Nanobody substitutions against a DUF1987 domain-containing protein

The target is a DUF1987 domain-containing protein from a Bacteroidota bacterium, possibly one domain of a longer chain.

Target sequence: MAFHLSPTLHTPEMRLSTADNRLVLRGVCFPENSLELFRPLRTYLEENLSALLLKPLEVYVELSYINSSSQRELYRLLYDFLQKGGQVKLIIYEGEEDDELEDLRHVVHGLEHLSGITVEYRPGHYGEPASSPSA

The binder is a 116-residue nanobody with three binding loops, CDR1 to CDR3.

Starting sequence: QVQLQESGGGLVQAGGSLRLSCVASGRLTNKNVMVWFRQAPGKERKFVAAIIRGALFYAESVKGRFTISRDNAKNTVHLQMNSLKPEDTAVYYCHSDRFGKGGGYWGKGTQVTVSS

Modelled complex:
């Protein structure tokens, strides 16, 4: 069972798999209306909450830019999931530019102290083999 | 507080050109990011062009005809619009990011009307 929103030039690919307990956001994110962009993803997550609560949700973020209104929507999505008893493993891909992570630091800063979330930064790109996190 | 003001709109015949400007008053939180959107009558607001940390983005419908540029000394971003078509008729808005608050900064818009 899966959710998939295709990317555009200014909006990301979004994929949520209940079978894998995995959310993937890739590309750039500066939509005309961030609330409307995130609404289908939020609706799908809420409709499948029971399944997604069974194990940690792995959230992979590879965004070269995310505007402030979309940062707020991503924050709200993850915050609400955590408050409903969810667990999150947030994996952020660092990108090639020094300032690409600055946008996401606002999201991370608001979440990193909450129970149920861990944050990991990775080099490289989503879909490539990663170093073992258990080292 | 940041205020954005668009200018340079007007009425032009198809095939003509216009140059829009967006001037920021005050200090932008993210001065390296400026985006143009447009809204045609009765339609949703749509992405047009952006300059993000030196990278340039264009909607497919304007690529090759519109050029975004920045004058860093004046906190001004320009949108040069060439080979204008009636479907380019819209109110054009500039937008700048605002870290940590959501929504960003929006100008009030400037009308562009392209007659056949």
């Amino acid at each position: 069972m899966a959710f998939h929103l295709s990317p555009t030039l200014h909006t990301p690919e979004m994929r949520l798999s209940t079978a894998d307990n995995r959310l993937v956001l890739r590309g750039v994110c500066f939509p005309e209306n961030s609330l409307e962009l995130f609404r289908p993803l939020r609706t799908y997550l809420e409709e499948n909450l029971s399944a997604l609560l069974l194990k940690p949700l792995e959230v992979y973020v590879e965004l070269s830019y995310i505007n402030s209104s979309s940062q707020r929507e991503l924050y709200r999505l993850l915050y609400d999931f955590l408050q409903k008893g969810g667990q999150v493993k947030l994996i952020i891909y660092e990108g090639e530019e020094d300032d690409e992570l600055e946008d996401l630091r606002h999201v991370v800063h608001g979440l990193e102290h909450l129970s149920g979330i861990t944050v990991e930064y990775r080099p490289g790109h989503y879909g490539e083999p990663a170093s073992s996190p258990s080292a | 507080q940041v205020q954005l003001q668009e200018s340079g709109g007007g009425l032009v015949q198809a095939g003509g050109s216009l140059r829009l400007s967006c001037v920021a008053s005050g200090r932008l939180t993210n001065k390296n990011v400026m985006v143009w959107f447009r809204q045609a009558p009765g339609k949703e607001r749509k992405f047009v062009a952006a300059i993000i940390r030196g990278a340039l983005f264009y909607a497919e419908s304007v690529k090759g005809r519109f050029t975004i540029s920045r004058d860093n000394a004046k906190n001004t971003v320009h949108l040069q619009m060439n080979s204008l078509k009636p479907e380019d008729t819209a109110v054009y808005y500039c937008h700048s990011d605002r870290f940590g608050k959501g929504g960003g900064y929006w100008g009030k818009g400037t009308q562009v009307t392209v007659s056949s």

The site combines target loops bearing Phe30, Glu32, Ser64 and Tyr65 with helical stretches bearing Ser68, Arg72, Asp99, Asp103 and His106. Numbering runs sequentially along each chain, not by an antibody scheme. Every structure and outcome here is computed, and none has been measured. Each variant is compared with the reference, the best design so far.

Variant 1. The binder takes tyrosine 58 to proline in CDR2 and phenylalanine 99 to tyrosine in CDR3. Tyr58 grazes target Leu9, while Phe99 rests against target Asp103 and His106. The pair seems to hurt predicted binding badly, leaving no reliable pose. Proline may distort the backbone, but neither substitution is tested alone.

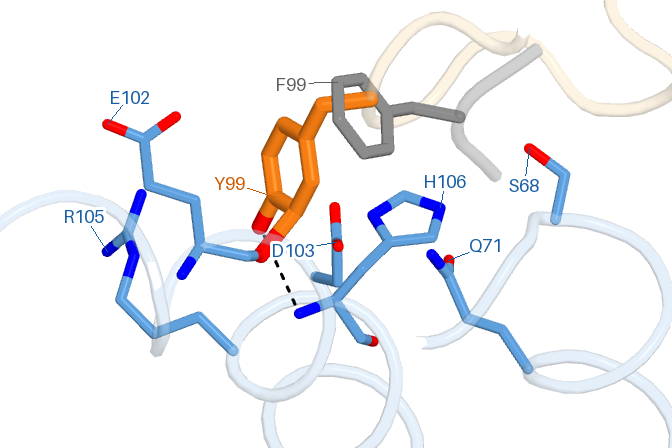
Phenylalanine 99 to tyrosine near target Asp103 and His106, with the old side chain gray, the new one orange and target residues blue. Here and below, any dashes link polar atoms that lie close in one sampled model; the description keeps to bonds found in a majority of the models.

Variant 2. Methionine 34 to valine in CDR1 accompanies glycine 102 to leucine in CDR3. Met34 has no lasting target contact, and Gly102 brushes target Ser68 and Ser69. In the model, the pair helps binding and is carried forward. Neither new residue touches the target consistently, and binder Arg98 loses its backbone hydrogen bond to target Ser68, so the contacts do not explain the gain.

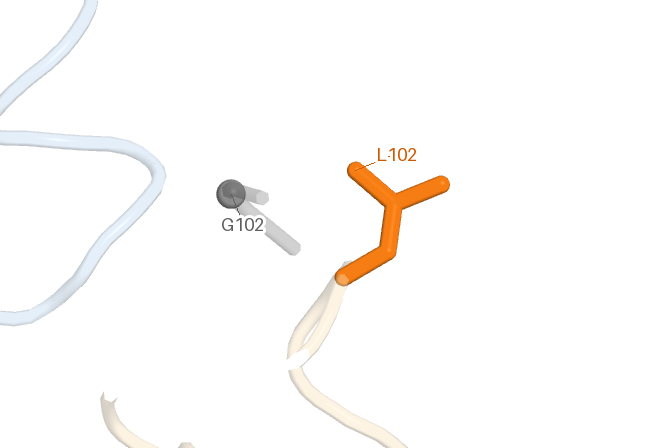
Glycine 102 to leucine, with the old binder laid onto the new pose and no target residue close enough to draw.

Variant 3. Arginine 53 to glutamine alters a CDR2 residue that hydrogen-bonds to the backbone of target Ser64 and forms salt bridges with target Asp99 and Asp103. Predicted affinity drops sharply, and no dependable pose emerges. Glutamine is shorter and uncharged, which suggests that this acidic patch needs arginine's reach and positive charge.

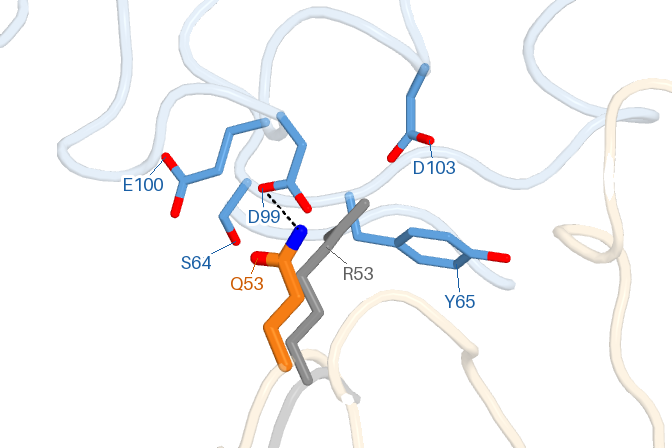
Arginine 53 to glutamine beside target Ser64, Asp99 and Asp103.

Variant 4. Aspartate 97 to glutamate lengthens a CDR3 residue that lies against target Asn67 and Ser68, hydrogen-bonding to the serine's side chain and backbone. The variant's predicted affinity increases, making it the reference. Glu97 keeps those contacts and also hydrogen-bonds to target Tyr65, probably helped by its extra methylene. Binder Arg53 gains packing against target Glu97 and Glu100, and binder Phe99 against target Tyr65, while binder Val35 leaves target Phe30.

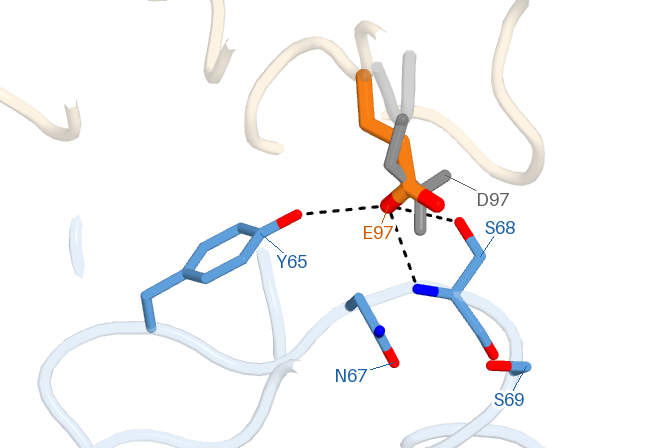
Aspartate 97 to glutamate among target Tyr65, Asn67 and Ser68.

Variant 5. Phenylalanine 99 to proline replaces a binder ring that now contacts target Tyr65 and Asp99. With proline in place, the nanobody is predicted to bind about as tightly as before, and the reference stays. Pro99 only skims target Asp99, Glu102 and Asp103, while binder Val35 regains target Phe30. The aromatic ring appears dispensable.

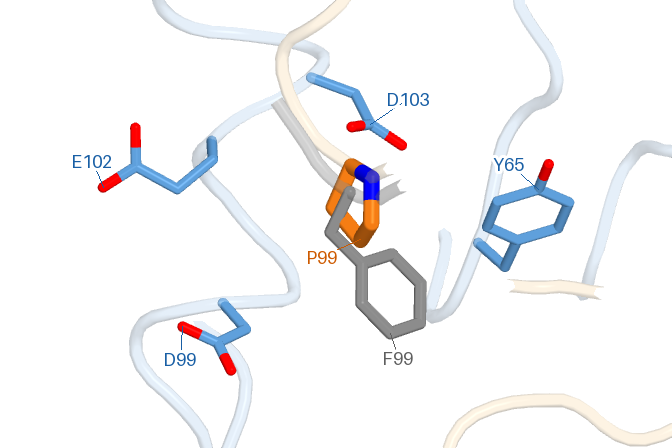
Phenylalanine 99 to proline near target Tyr65, Asp99, Glu102 and Asp103.

Variant 6. The binder receives valine 35 to threonine, tyrosine 58 to phenylalanine and glutamate 97 to methionine. Val35 has no stable contact, Tyr58 grazes target Leu9, and Glu97 hydrogen-bonds to target Tyr65 and Ser68. The model has this variant binding far less readily, with no trustworthy pose. Methionine cannot reproduce the carboxylate's hydrogen bonds, a plausible cause, though the other substitutions may contribute.

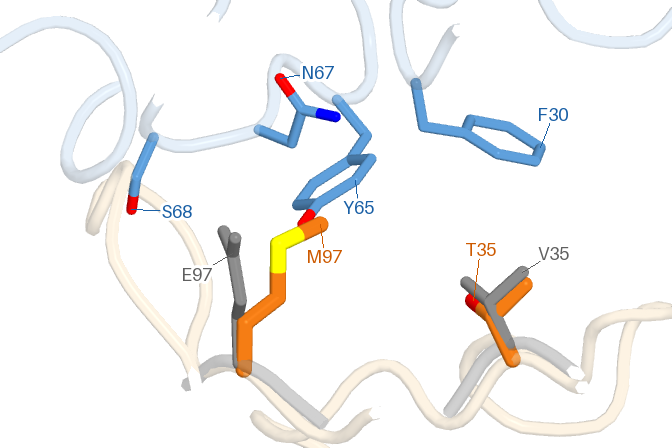
Glutamate 97 to methionine and valine 35 to threonine, laid onto the earlier design's pose near target Phe30, Tyr65 and Ser68.

Variant 7. Alanine 50 to glycine in CDR2 comes with leucine 102 to isoleucine in CDR3. Ala50 sits against target Phe30, and Leu102 now meets target His106. The combination seems to hurt predicted binding. Ile102 keeps its histidine contact, whereas Gly50 no longer reaches the target. The missing methyl is the likelier cause, although it is not isolated.

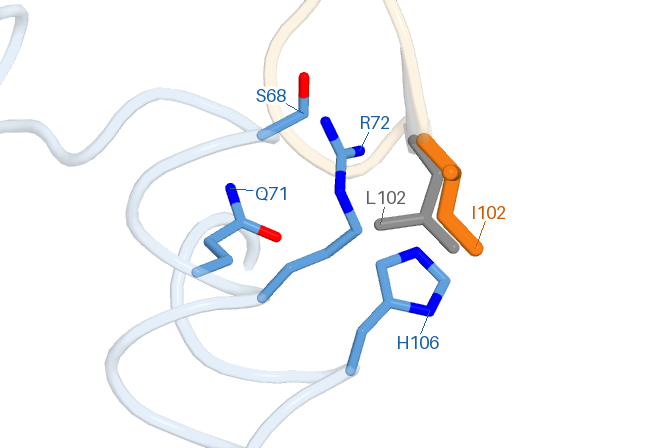
Leucine 102 to isoleucine near target Arg72 and His106.

Variant 8. Valine 35 to isoleucine, phenylalanine 57 to aspartate and phenylalanine 99 to leucine enter the binder together. Val35 lacks a regular partner, Phe57 covers target Val28 and Phe30, and Phe99 meets target Tyr65 and Asp99. Computed binding suffers greatly, and no convincing pose is found. Since position 99 tolerates proline, a charge against the hydrophobic Val28 and Phe30 is a stronger suspect, though crowding by Ile35 remains possible.

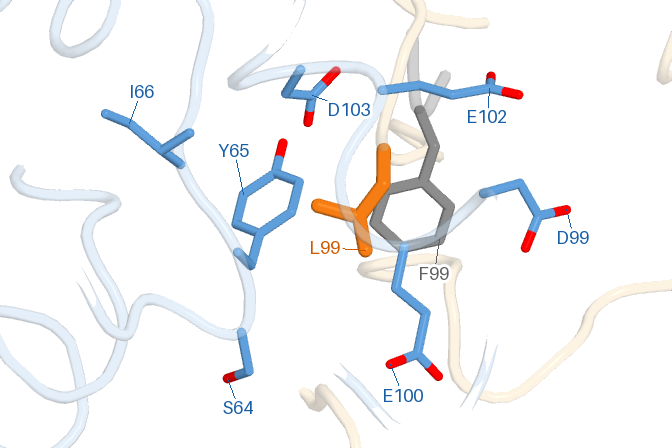
Phenylalanine 99 to leucine near target Tyr65, Asp99 and Asp103.

Variant 9. Isoleucine 52 to leucine reshapes a CDR2 side chain that touches both target Phe30 and Tyr65. Modelled affinity falls steeply, with no reliable pose. The two residues are isomers, so the position of the branch probably matters more than hydrophobicity alone.

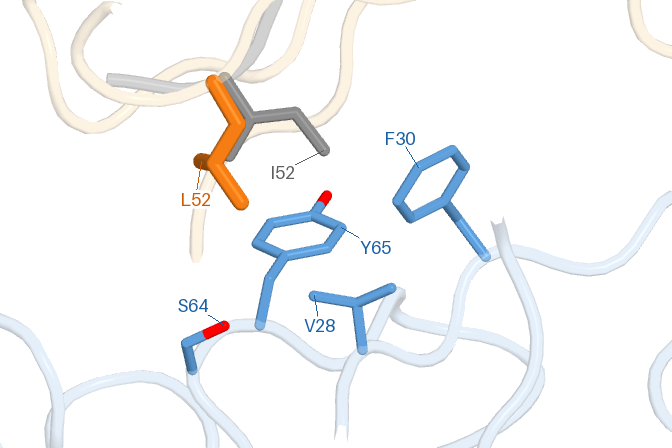
Isoleucine 52 to leucine beside target Phe30 and Tyr65.

Variant 10. Arginine 53 to glutamine is paired with phenylalanine 57 to methionine. Binder Arg53 hydrogen-bonds to the backbones of target Ser64 and Asp99 and forms a salt bridge with the latter, while binder Phe57 covers target Val28 and Phe30. The variant's predicted affinity decreases greatly, and the model settles on no pose. Gln53 alone does similar damage in variant 3, so little can be learned about Met57.

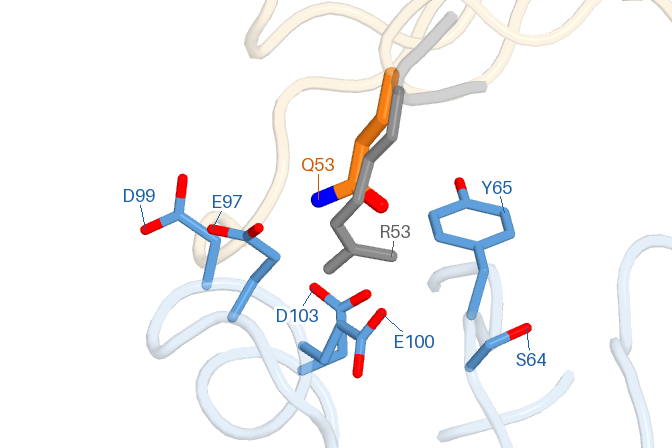
Arginine 53 to glutamine among target Ser64, Glu97, Asp99 and Glu100.

Variant 11. Alanine 50 to valine joins glycine 103 to glutamine in CDR3. Binder Ala50 contacts target Phe30, and the Gly103 backbone hydrogen-bonds to target Ser68. Once both are introduced, the nanobody is expected to bind much more weakly, and it has no credible pose. Valine may crowd Phe30, or glutamine may disturb the loop.

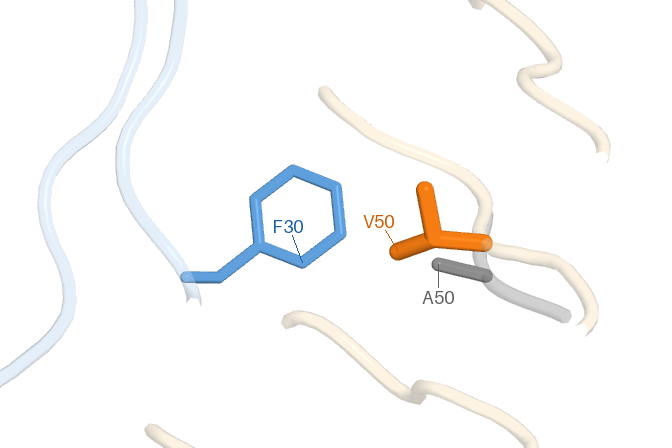
Alanine 50 to valine beside target Phe30.

Variant 12. The binder takes alanine 55 to arginine and phenylalanine 57 to tyrosine in CDR2, plus lysine 101 to serine in CDR3. Ala55 has no persistent contact, Phe57 covers target Val28 and Phe30, and Lys101 brushes target Ser68 and His106. This variant is predicted to bind more readily and becomes the reference.  Arg55 grazes target Ser64, Glu97 and Glu100, Tyr57 retains target Phe30, and Ser101 skims target Ser68 and Gln71. Binder Leu102 gains a backbone hydrogen bond to target Arg72, while binder Gly103 loses its bond to Ser68. Added positive charge near the acidic patch may help, but no single substitution can be credited.

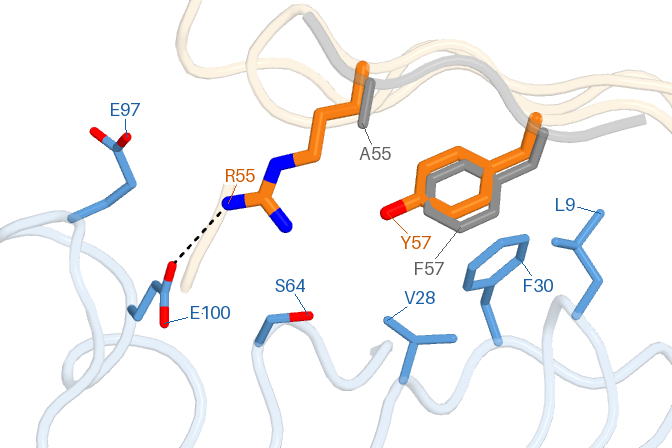
Phenylalanine 57 to tyrosine and alanine 55 to arginine near target Val28, Phe30, Glu97 and Glu100.

Variant 13. Glycine 103 to glutamate adds a charge where the binder only brushes target Ser68 and Arg72. The change seems to do little to predicted binding and is not kept. Glu103 makes the same glancing contacts, with no salt bridge to Arg72. There is evidently room for a side chain, which points tentatively to Val50 as the trouble in variant 11.

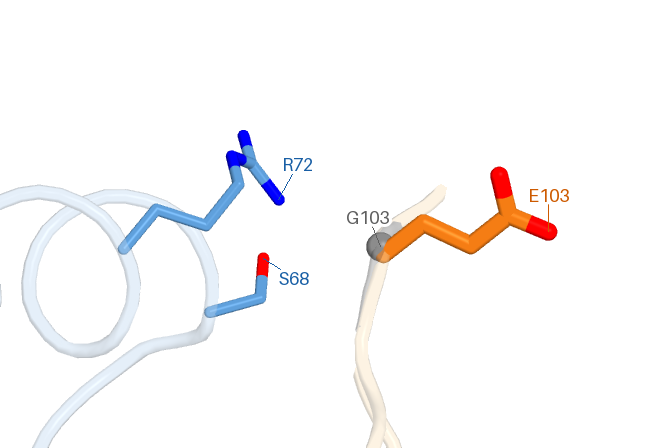
Glycine 103 to glutamate near target Ser68 and Arg72.

Variant 14. Isoleucine 52 to leucine is tried on the current reference, where binder Ile52 still touches target Phe30 and Tyr65. In the calculation it hurts binding, though less severely than in variant 9. Leu52 keeps Tyr65 but loses Phe30, supporting the idea that isoleucine's shape lets it reach both rings.

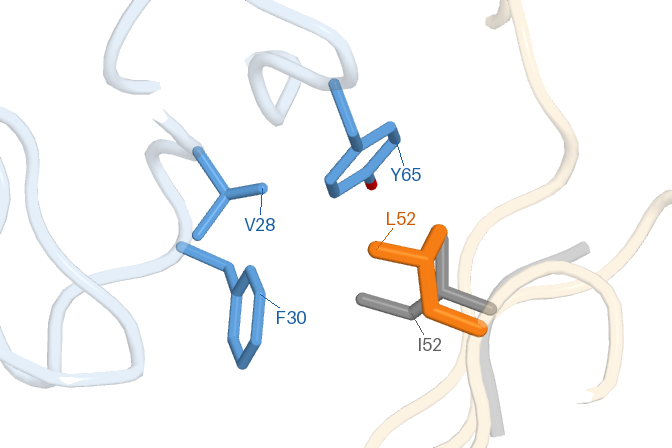
Isoleucine 52 to leucine near target Val28, Phe30 and Tyr65.

Variant 15. Valine 35 to alanine trims a CDR1 residue in faint contact with target Phe30. Predicted affinity stays roughly level, so the reference stands. Binder Ala35, Val33, Phe37 and His95 now all meet Phe30, while binder Tyr57 loses it. The packing appears to be redistributed without net benefit.

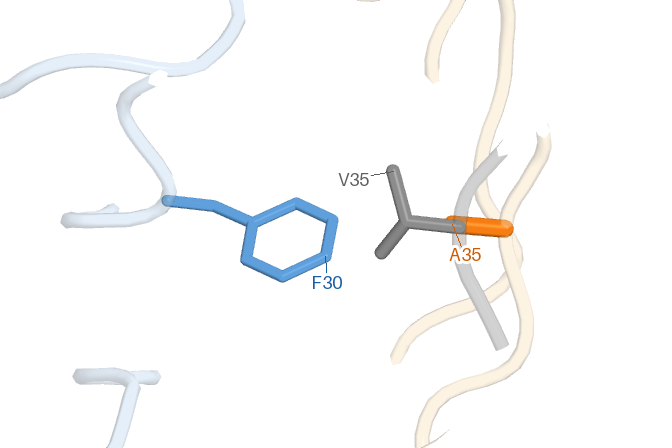
Valine 35 to alanine beside target Phe30.

Variant 16. Glycine 103 to threonine puts a branched side chain at the binder's light contact with target Ser68 and Arg72. The variant's computed affinity is about maintained, and glycine stays. Thr103 only grazes Ser68, while binder Tyr57 picks up target Val28. As with glutamate, the side chain seems too peripheral to matter.

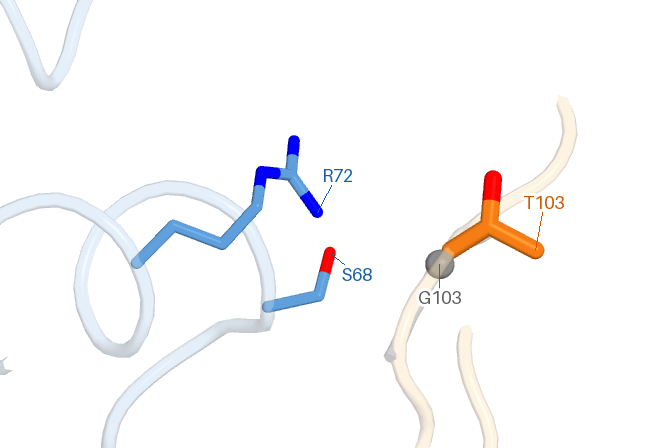
Glycine 103 to threonine near target Ser68 and Arg72.

Variant 17. Alanine 59 to serine adds a hydroxyl to a CDR2 residue without any lasting target contact. With serine in place, predicted binding is neither tighter nor weaker, and the reference is unchanged. Ser59 just reaches target Leu9, whose hydrocarbon side chain offers a hydroxyl little.

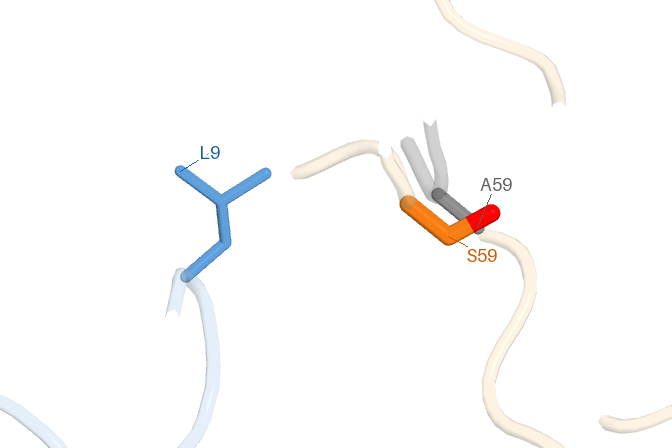
Alanine 59 to serine near target Leu9.

The best design overall is variant 12, which carries Val34, Arg55, Tyr57, Glu97, Ser101 and Leu102. It is predicted to bind far better than the starting nanobody, with moderate confidence in the modelled interface.

Final sequence: QVQLQESGGGLVQAGGSLRLSCVASGRLTNKNVVVWFRQAPGKERKFVAAIIRGRLYYAESVKGRFTISRDNAKNTVHLQMNSLKPEDTAVYYCHSERFGSLGGYWGKGTQVTVSS

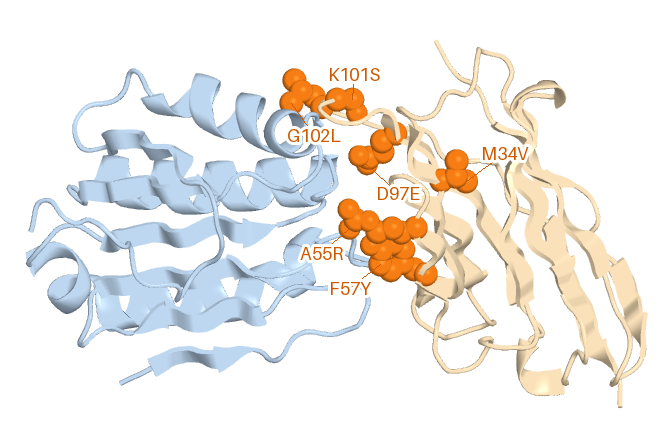
The whole final complex, with the target pale blue, the binder pale orange and side chains that differ from the start as orange spheres.

For this target, the predictions favor close hydrophobic packing around Phe30 and Tyr65, flanked by polar anchors. The best-supported binder choices are isoleucine at 52 to reach both rings, arginine at 53 for target Asp99 and Asp103, and glutamate at 97 to hydrogen-bond with target Tyr65 and Ser68. Alanine at 50 and an aromatic residue at 57 also appear to suit Phe30, though that evidence comes from combined substitutions. Binder Phe37 and Phe47, never varied, add framework contacts around target His10, Phe30 and Glu32.

Binder positions 35, 59, 99 and 103 each accept some change without predicted gain. The models argue against glutamine at 53 and leucine at 52 and, less certainly, against resizing 50, placing an acid at 57 or removing the carboxylate at 97.